The target was glutathione S-transferase theta-3 from Aspidochirotida: MGLKVFFDVLSQPSRAVLIFCQANGLKFTPCPVALRKGENKKPEYTKISPFNRVPAIQDGDFTMVESPAIMEYLASKYKCAPHWYPSDVEKRAKVNEFISWYHLELRYPVSGYSYNKVMVPLVTGKPVEEKVLAAQLEKNLKAFSSIEKYFIKDKNFIAGDALSAADLIGVCEIMQFATFDLDFAKDHPKLRDWIQRVRNETNPYFDEAHKIVYMVGKVKDPSKL

The starting design was a 63-residue minibinder: MKQLAAQSLFFMEDPTEESLKELFKHLSPEQYKEAMEWVREVLKEIREVDRRIVKGYGGELND

The predicted pose of the binder on its target:
Amino acid sequence: MGLKVFFDVLSQPSRAVLIFCQANGLKFTPCPVALRKGENKKPEYTKISPFNRVPAIQDGDFTMVESPAIMEYLASKYKCAPHWYPSDVEKRAKVNEFISWYHLELRYPVSGYSYNKVMVPLVTGKPVEEKVLAAQLEKNLKAFSSIEKYFIKDKNFIAGDALSAADLIGVCEIMQFATFDLDFAKDHPKLRDWIQRVRNETNPYFDEAHKIVYMVGKVKDPSKL
Amino acid sequence: MKQLAAQSLFFMEDPTEESLKELFKHLSPEQYKEAMEWVREVLKEIREVDRRIVKGYGGELND
Repeated sequence: MGLKVFFDVLSQPSRAVLIFCQANGLKFTPCPVALRKGENKKPEYTKISPFNRVPAIQDGDFTMVESPAIMEYLASKYKCAPHWYPSDVEKRAKVNEFISWYHLELRYPVSGYSYNKVMVPLVTGKPVEEKVLAAQLEKNLKAFSSIEKYFIKDKNFIAGDALSAADLIGVCEIMQFATFDLDFAKDHPKLRDWIQRVRNETNPYFDEAHKIVYMVGKVKDPSKL
Repeated sequence: MKQLAAQSLFFMEDPTEESLKELFKHLSPEQYKEAMEWVREVLKEIREVDRRIVKGYGGELND
């Protein structure tokens, strides 16, 4: 029995796990789970992912969820290049610090802005006031500044000179902003450069996984994001 | 409106024909038609991306 990776390319953490597996040359079976068709709620999937979310993996009899934990497991189990999840105490601490920070400080505010910008007008028939949207966007822009000034600072990547799982999960989250009609990195040139570094180091898998993001966001040239 | 409809696909955990119709209930018939046409194009492309990835690892993804 081999490694199965359950994903939906619309899911930011799914894109991170998928890109991670491909960039590391892992042997695996890609298993699309169409959230839009309720495939995540079928009994056969719930046995693997009891919370009905993507991503998830099945490695023989072993199953697990949560993208950061999945990448840590895979990096260790399959002896991926050491930079992905470093053994050096300080570098590993910086990876774990970002992963702990990202859920509430990046992922959650992205969801809040996106809900008001996209879902509320569809549900209510009325756009959210621009003042409210701007206030929610400001929370995301503050998170971008924290990434530039604290997490990246003078480094190329979160843990130092080499790409880690923290960089991949963070960039895949931010890429959701590319679906909107705004220059999300206008005032964050170091963030823009960091995104391009992660993209360049993981291509062609990065762009393949983000094709729908580019289509919906009308992105003609991803190198200019 | 059609742009918002396509963007919503990224945030819907359990879209069905019924849930999409309910979500889009405030759209005029013209807006609904345009939104669903674009959504269908995006869904088709998602399937093609999935098929390409699966094929690259020796599998097949059925329609």

The site included target Leu10, the helical stretches Val118 to Leu122 and Lys211 to Val216, a strand bearing Pro30 and Pro32, and a basic patch of Arg36, Lys37 and Lys41. The binder engaged it mainly through helices 1 and 3. Every binding outcome came from a predicted interface, with structures and outcomes alike computed rather than measured.

## Trial 1: Leu9Trp

Binder Leu9, in helix 1, grazed target Leu10. In the Leu9Trp variant, predicted binding was weaker than in the starting design, which remained the current lead. Tryptophan also only grazed Leu10, while binder Phe10 lost target Gln176, Ile212 and Val213, suggesting that the bulky ring disturbed its neighbor.

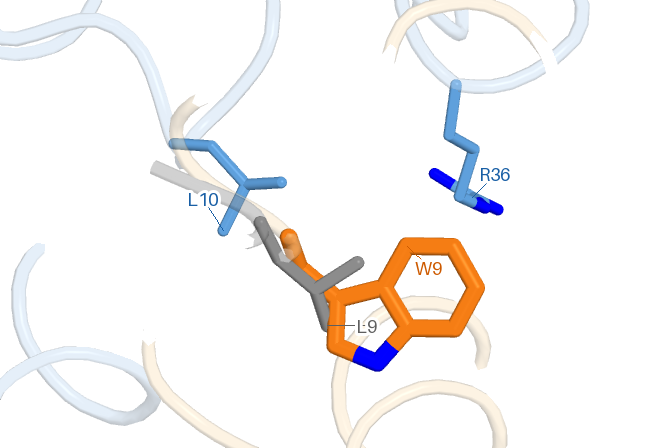
Leu9Trp near target Leu10 and Arg36, with the old side chain gray, the new one orange and target residues blue. These views use one predicted model apiece and draw its polar contacts as dashes; only those that persist from model to model count as bonds in the text.

## Trial 2: Tyr57Gln

Binder Tyr57, in helix 3, lay against target Phe28 and Pro30. When Tyr57Gln was introduced, predicted affinity roughly held, and the substitution was not kept. Glutamine retained both contacts and hydrogen-bonded to the Phe28 backbone, perhaps offsetting the lost ring.

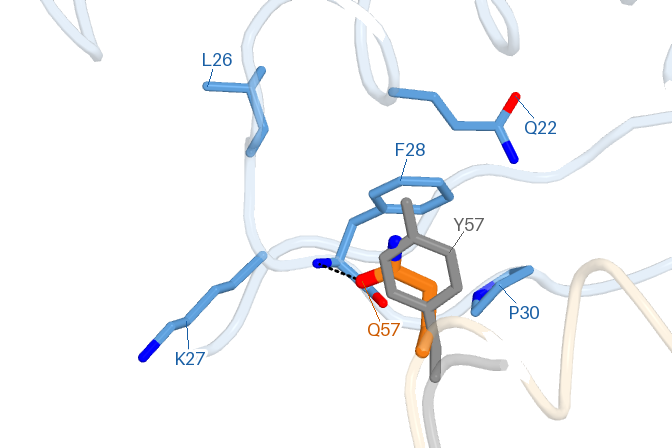
Tyr57Gln with target Phe28, Pro30 and nearby residues.

## Trial 3: Gln3His

Binder Gln3, in helix 1, hydrogen-bonded to the backbone of target Val216. Gln3His hardly moved predicted binding and was not adopted. Histidine instead touched and hydrogen-bonded to target Lys218, apparently an even exchange.

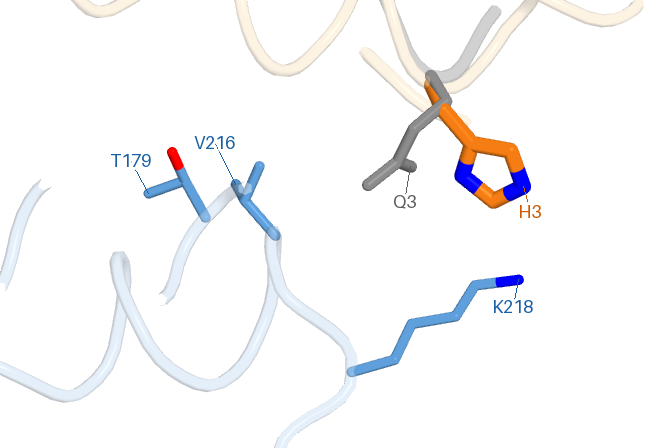
Gln3His with target Thr179, Val216 and Lys218.

## Trial 4: Asp14Ser

Binder Asp14, in the loop after helix 1, formed a salt bridge with target Lys41. Relative to the current lead, predicted binding improved, and Asp14Ser was carried forward. Serine only brushed target Leu35, Gly38, Asn40 and Lys41, but binder Leu9 now packed against target Leu10. A small neutral residue may have let the loop and helix settle better.

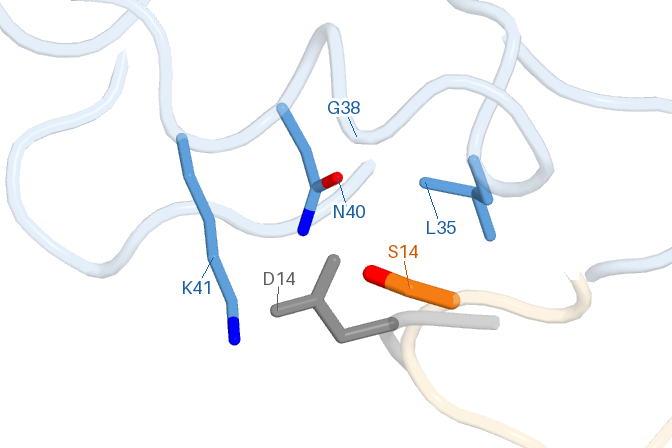
Asp14Ser with target Leu35, Gly38, Asn40 and Lys41.

## Trial 5: Val42Ala

Binder Val42, in helix 3, rested on target Met215 and Val216. Upon Val42Ala, the complex was predicted to form far less readily, so valine stayed. Alanine scarcely reached target Ile212 and Met215, probably leaving this hydrophobic patch underfilled.

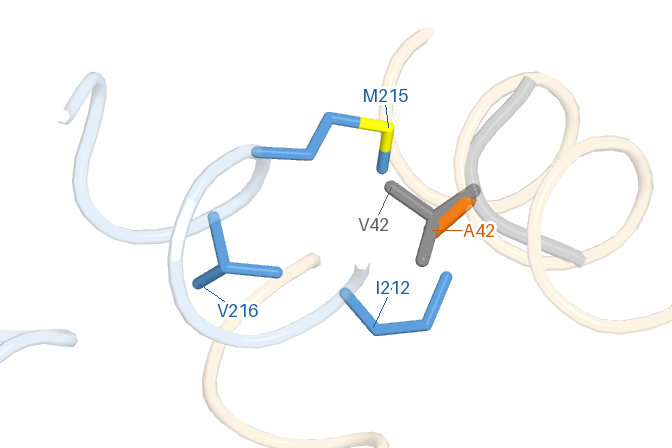
Val42Ala with target Ile212, Met215 and Val216.

## Trial 6: Glu45Asp

Binder Glu45, in helix 3, contacted target Ile212 and Met215. In the Glu45Asp variant, modelled binding was about as strong as in the current lead, which was retained. Aspartate kept only Met215, while binder Val49 picked up Ile212, possibly compensating.

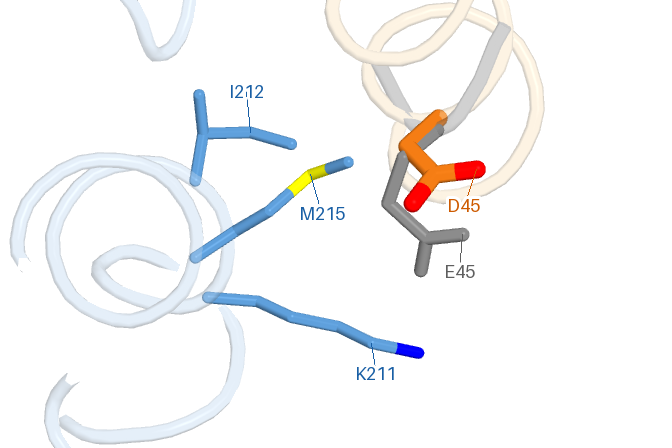
Glu45Asp with target Lys211, Ile212 and Met215.

## Trial 7: Leu9Lys

In the current lead, binder Leu9 sat against target Leu10. With Leu9Lys, predicted affinity fell, and leucine was retained. The binder shifted, leaving lysine in marginal contact with target Tyr115 and separating binder Leu4 from target Val118 and Leu122. A charge probably suited the nonpolar Leu10 contact poorly.

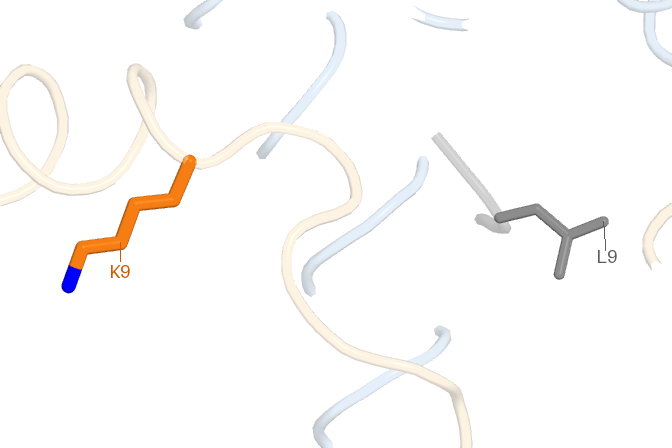
Leu9Lys, with the old binder laid onto the new pose and no target residue close enough to draw.

## Trial 8: Leu4His

Binder Leu4, in helix 1, touched target Val118, Pro121 and Leu122. Leu4His made little difference to computed binding and was not kept. Histidine contacted target Lys117 and Val118 and hydrogen-bonded to the Lys117 backbone, while binder Met1 took over Pro121. These gains may have balanced the lost packing.

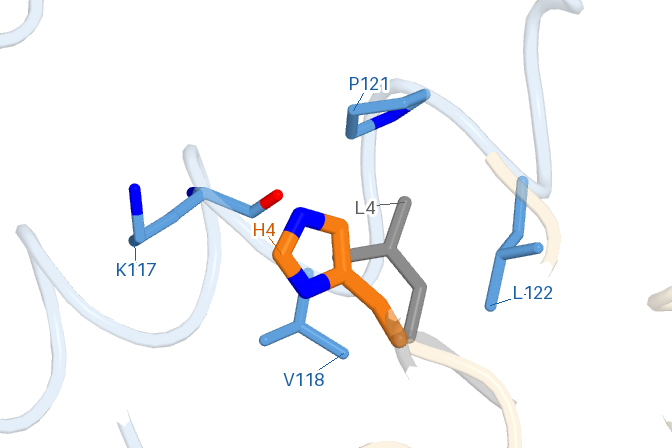
Leu4His with target Lys117, Val118, Pro121 and Leu122.

## Trial 9: Val42Gly

Val42Gly removed the binder side chain that met target Met215 and Val216. Predicted binding deteriorated sharply, and the current lead stood. Glycine made only faint contact with Met215. Lost hydrophobic packing was the likely cause, perhaps compounded by glycine's low helix propensity.

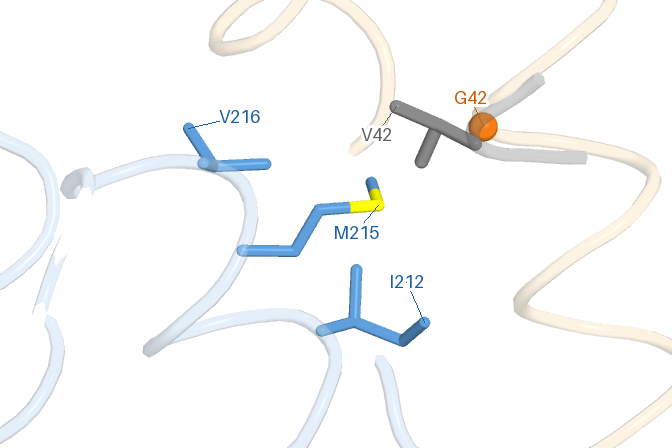
Val42Gly with target Ile212, Met215 and Val216.

## Trial 10: Phe10Asn

Binder Phe10, in helix 1, nestled among target Leu10, Gln176, Thr179, Ile212, Val213 and Val216. Upon Phe10Asn, the complex was expected to form less readily, and the substitution was dropped. Asparagine merely skimmed Leu10 and Gln176, and was probably too small and polar for this largely hydrophobic pocket.

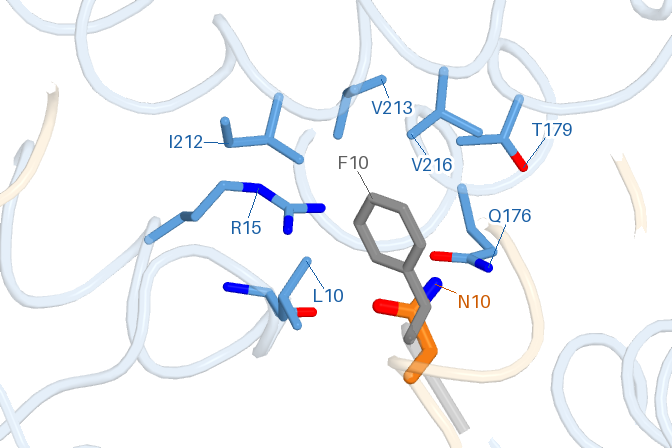
Phe10Asn among target residues including Leu10, Gln176, Ile212 and Val216.

## Trial 11: Glu45Ser

Glu45Ser shortened and neutralized the binder side chain lying on target Ile212 and Met215. The variant was predicted to bind about as strongly as the current lead and did not replace it. Serine still touched Met215, suggesting that neither length nor charge mattered much here.

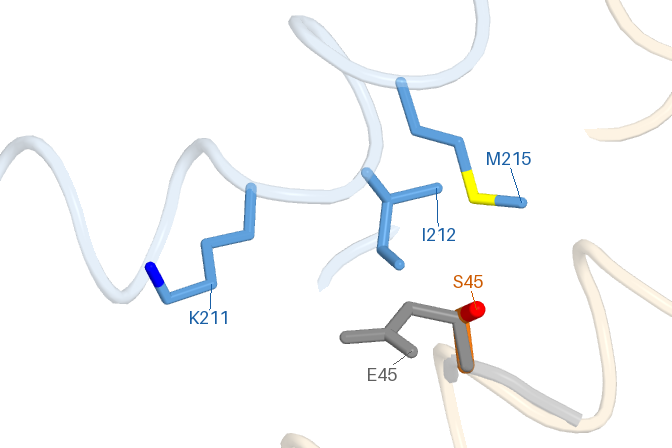
Glu45Ser with target Lys211, Ile212 and Met215.

## Trial 12: Val42Phe

Val42Phe enlarged the binder side chain facing target Met215 and Val216. When it was introduced, predicted affinity fell steeply, so valine was kept. Phenylalanine maintained both contacts, but binder Trp38 lost target Met215 and binder Glu45 lost target Ile212. The ring probably crowded a space better matched to valine.

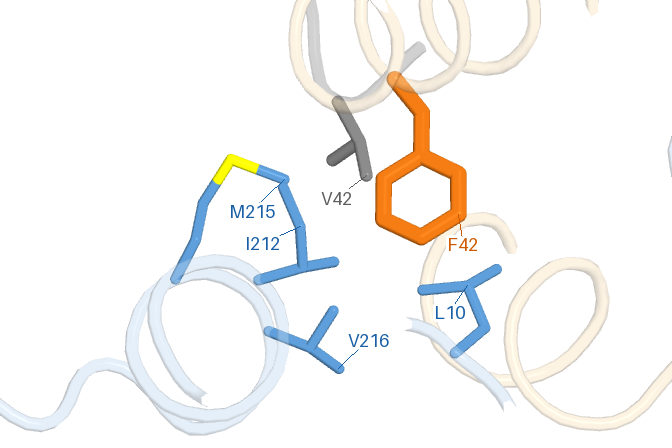
Val42Phe with target Leu10, Ile212, Met215 and Val216.

## Trial 13: Val54Lys

Binder Val54, in helix 3, rested against target Pro32. Val54Lys greatly impaired predicted binding and was discarded. Lysine reached both target Pro30 and Pro32, but binder Leu9, Phe11 and Pro15 lost contacts elsewhere. A long charged side chain may suit this nonpolar surface poorly, although the local contacts did not explain so large a loss.

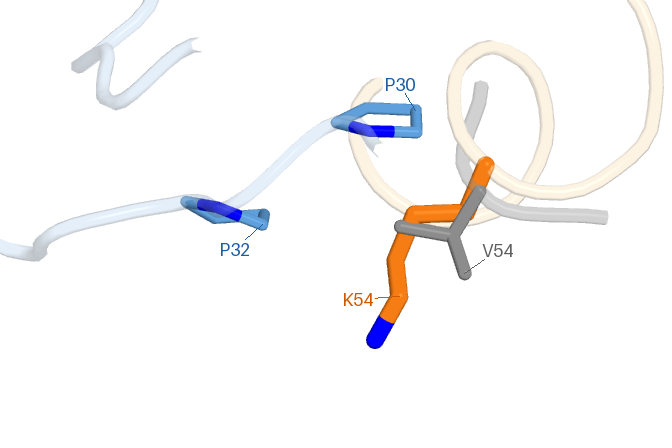
Val54Lys with target Pro30 and Pro32.

## Trial 14: Leu9Phe

Leu9Phe placed an aromatic ring where binder Leu9 met target Leu10. Relative to the current lead, modelled binding deteriorated greatly, and leucine stayed. Phenylalanine still contacted Leu10, but binder Val42 lost target Val216 and binder Pro15 lost target Leu35. Accommodating the ring may have disturbed packing elsewhere.

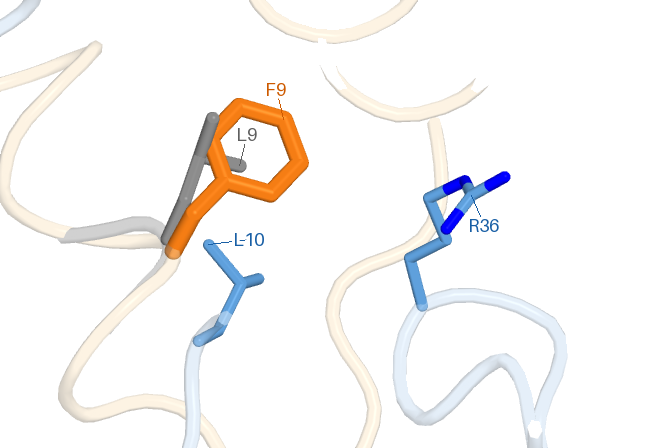
Leu9Phe with target Leu10 and Arg36.

## Trial 15: Phe10Gln

Phe10Gln replaced the binder ring in the pocket around target Leu10, Gln176 and Val213. Upon this substitution, the complex was predicted to form less readily, and phenylalanine was retained. Glutamine hydrogen-bonded to Gln176, which apparently could not make up for the ring's broad packing.

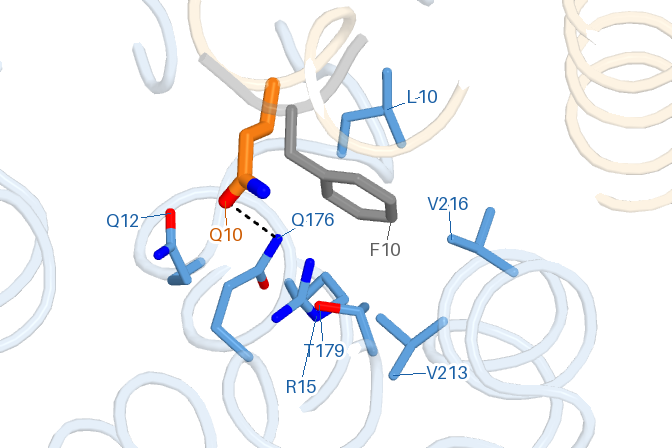
Phe10Gln among target residues including Leu10, Gln176, Val213 and Val216.

## Trial 16: Leu43Gln

Binder Leu43, in helix 3, lay against target Arg36. In the Leu43Gln variant, predicted binding was stronger than in the current lead, and the substitution was carried forward. Glutamine also lay against Arg36, so the contacts did not explain the gain. A polar amide may simply be a better neighbor for a charged arginine.

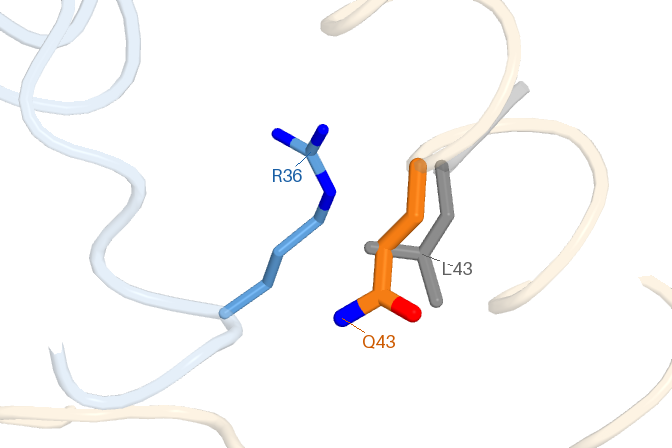
Leu43Gln with target Arg36.

## Trial 17: Asp63His

Binder Asp63, at the C-terminus, formed salt bridges with target Arg36 and Lys37. With Asp63His, predicted affinity fell sharply, and the substitution was rejected. Histidine only grazed target Glu39. Losing the charge pairing probably outweighed a new hydrogen bond from binder Gln43 to target Arg36.

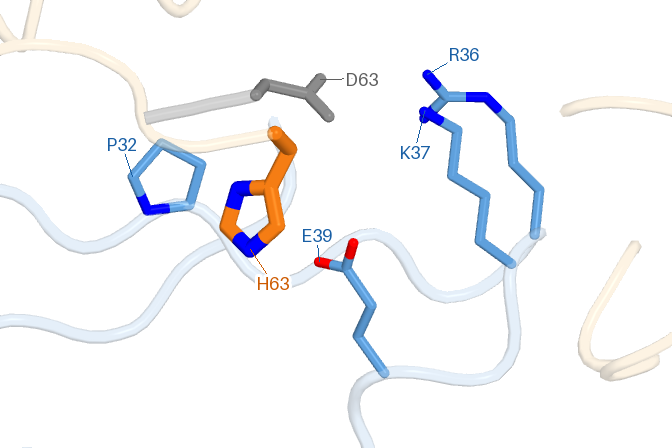
Asp63His with target Pro32, Arg36, Lys37 and Glu39.

## Final design

The best design, from trial 16, combined Asp14Ser and Leu43Gln: MKQLAAQSLFFMESPTEESLKELFKHLSPEQYKEAMEWVREVQKEIREVDRRIVKGYGGELND

It was predicted to bind far better than the starting design, and its interface was modelled with confidence. In this complex, binder Ser14 hydrogen-bonded to target Asn40, and binder Glu13 supplied a salt bridge to target Lys41.

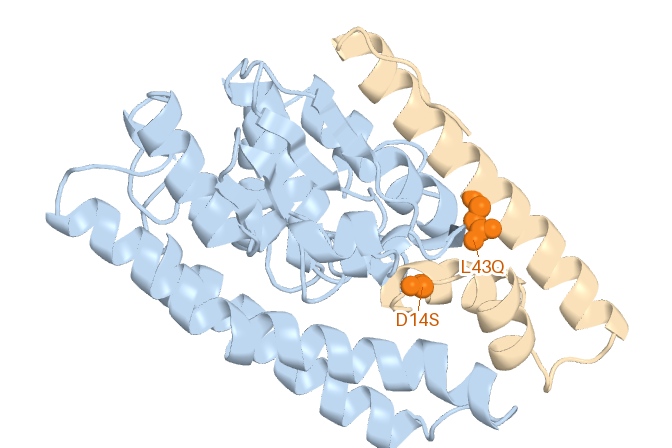
The final complex, with the target pale blue, the binder pale orange and the side chains from Asp14Ser and Leu43Gln as orange spheres.

## What the target wants from a binder

The predictions favored closely fitted hydrophobic side chains. Binder position 10 did best with phenylalanine in the pocket around target Leu10 and Val213, where both polar amides fell short. Position 42 favored valine against target Met215 and Val216, with heavy penalties for smaller and larger replacements alike. Position 9 favored leucine over aromatic rings or lysine, and position 54 favored valine over lysine beside target Pro32.

At the target's basic patch, the predictions favored an acidic residue at binder position 63, glutamine over leucine at 43, and small neutral serine at 14, even though it displaced a salt-bridging aspartate. Binder positions 3, 4, 45 and 57 tolerated the substitutions tried. The changes to avoid, on these predictions, were resizing or adding polarity to the side chains at 9, 10, 42 and 54, and removing the terminal aspartate that paired with target Arg36 and Lys37.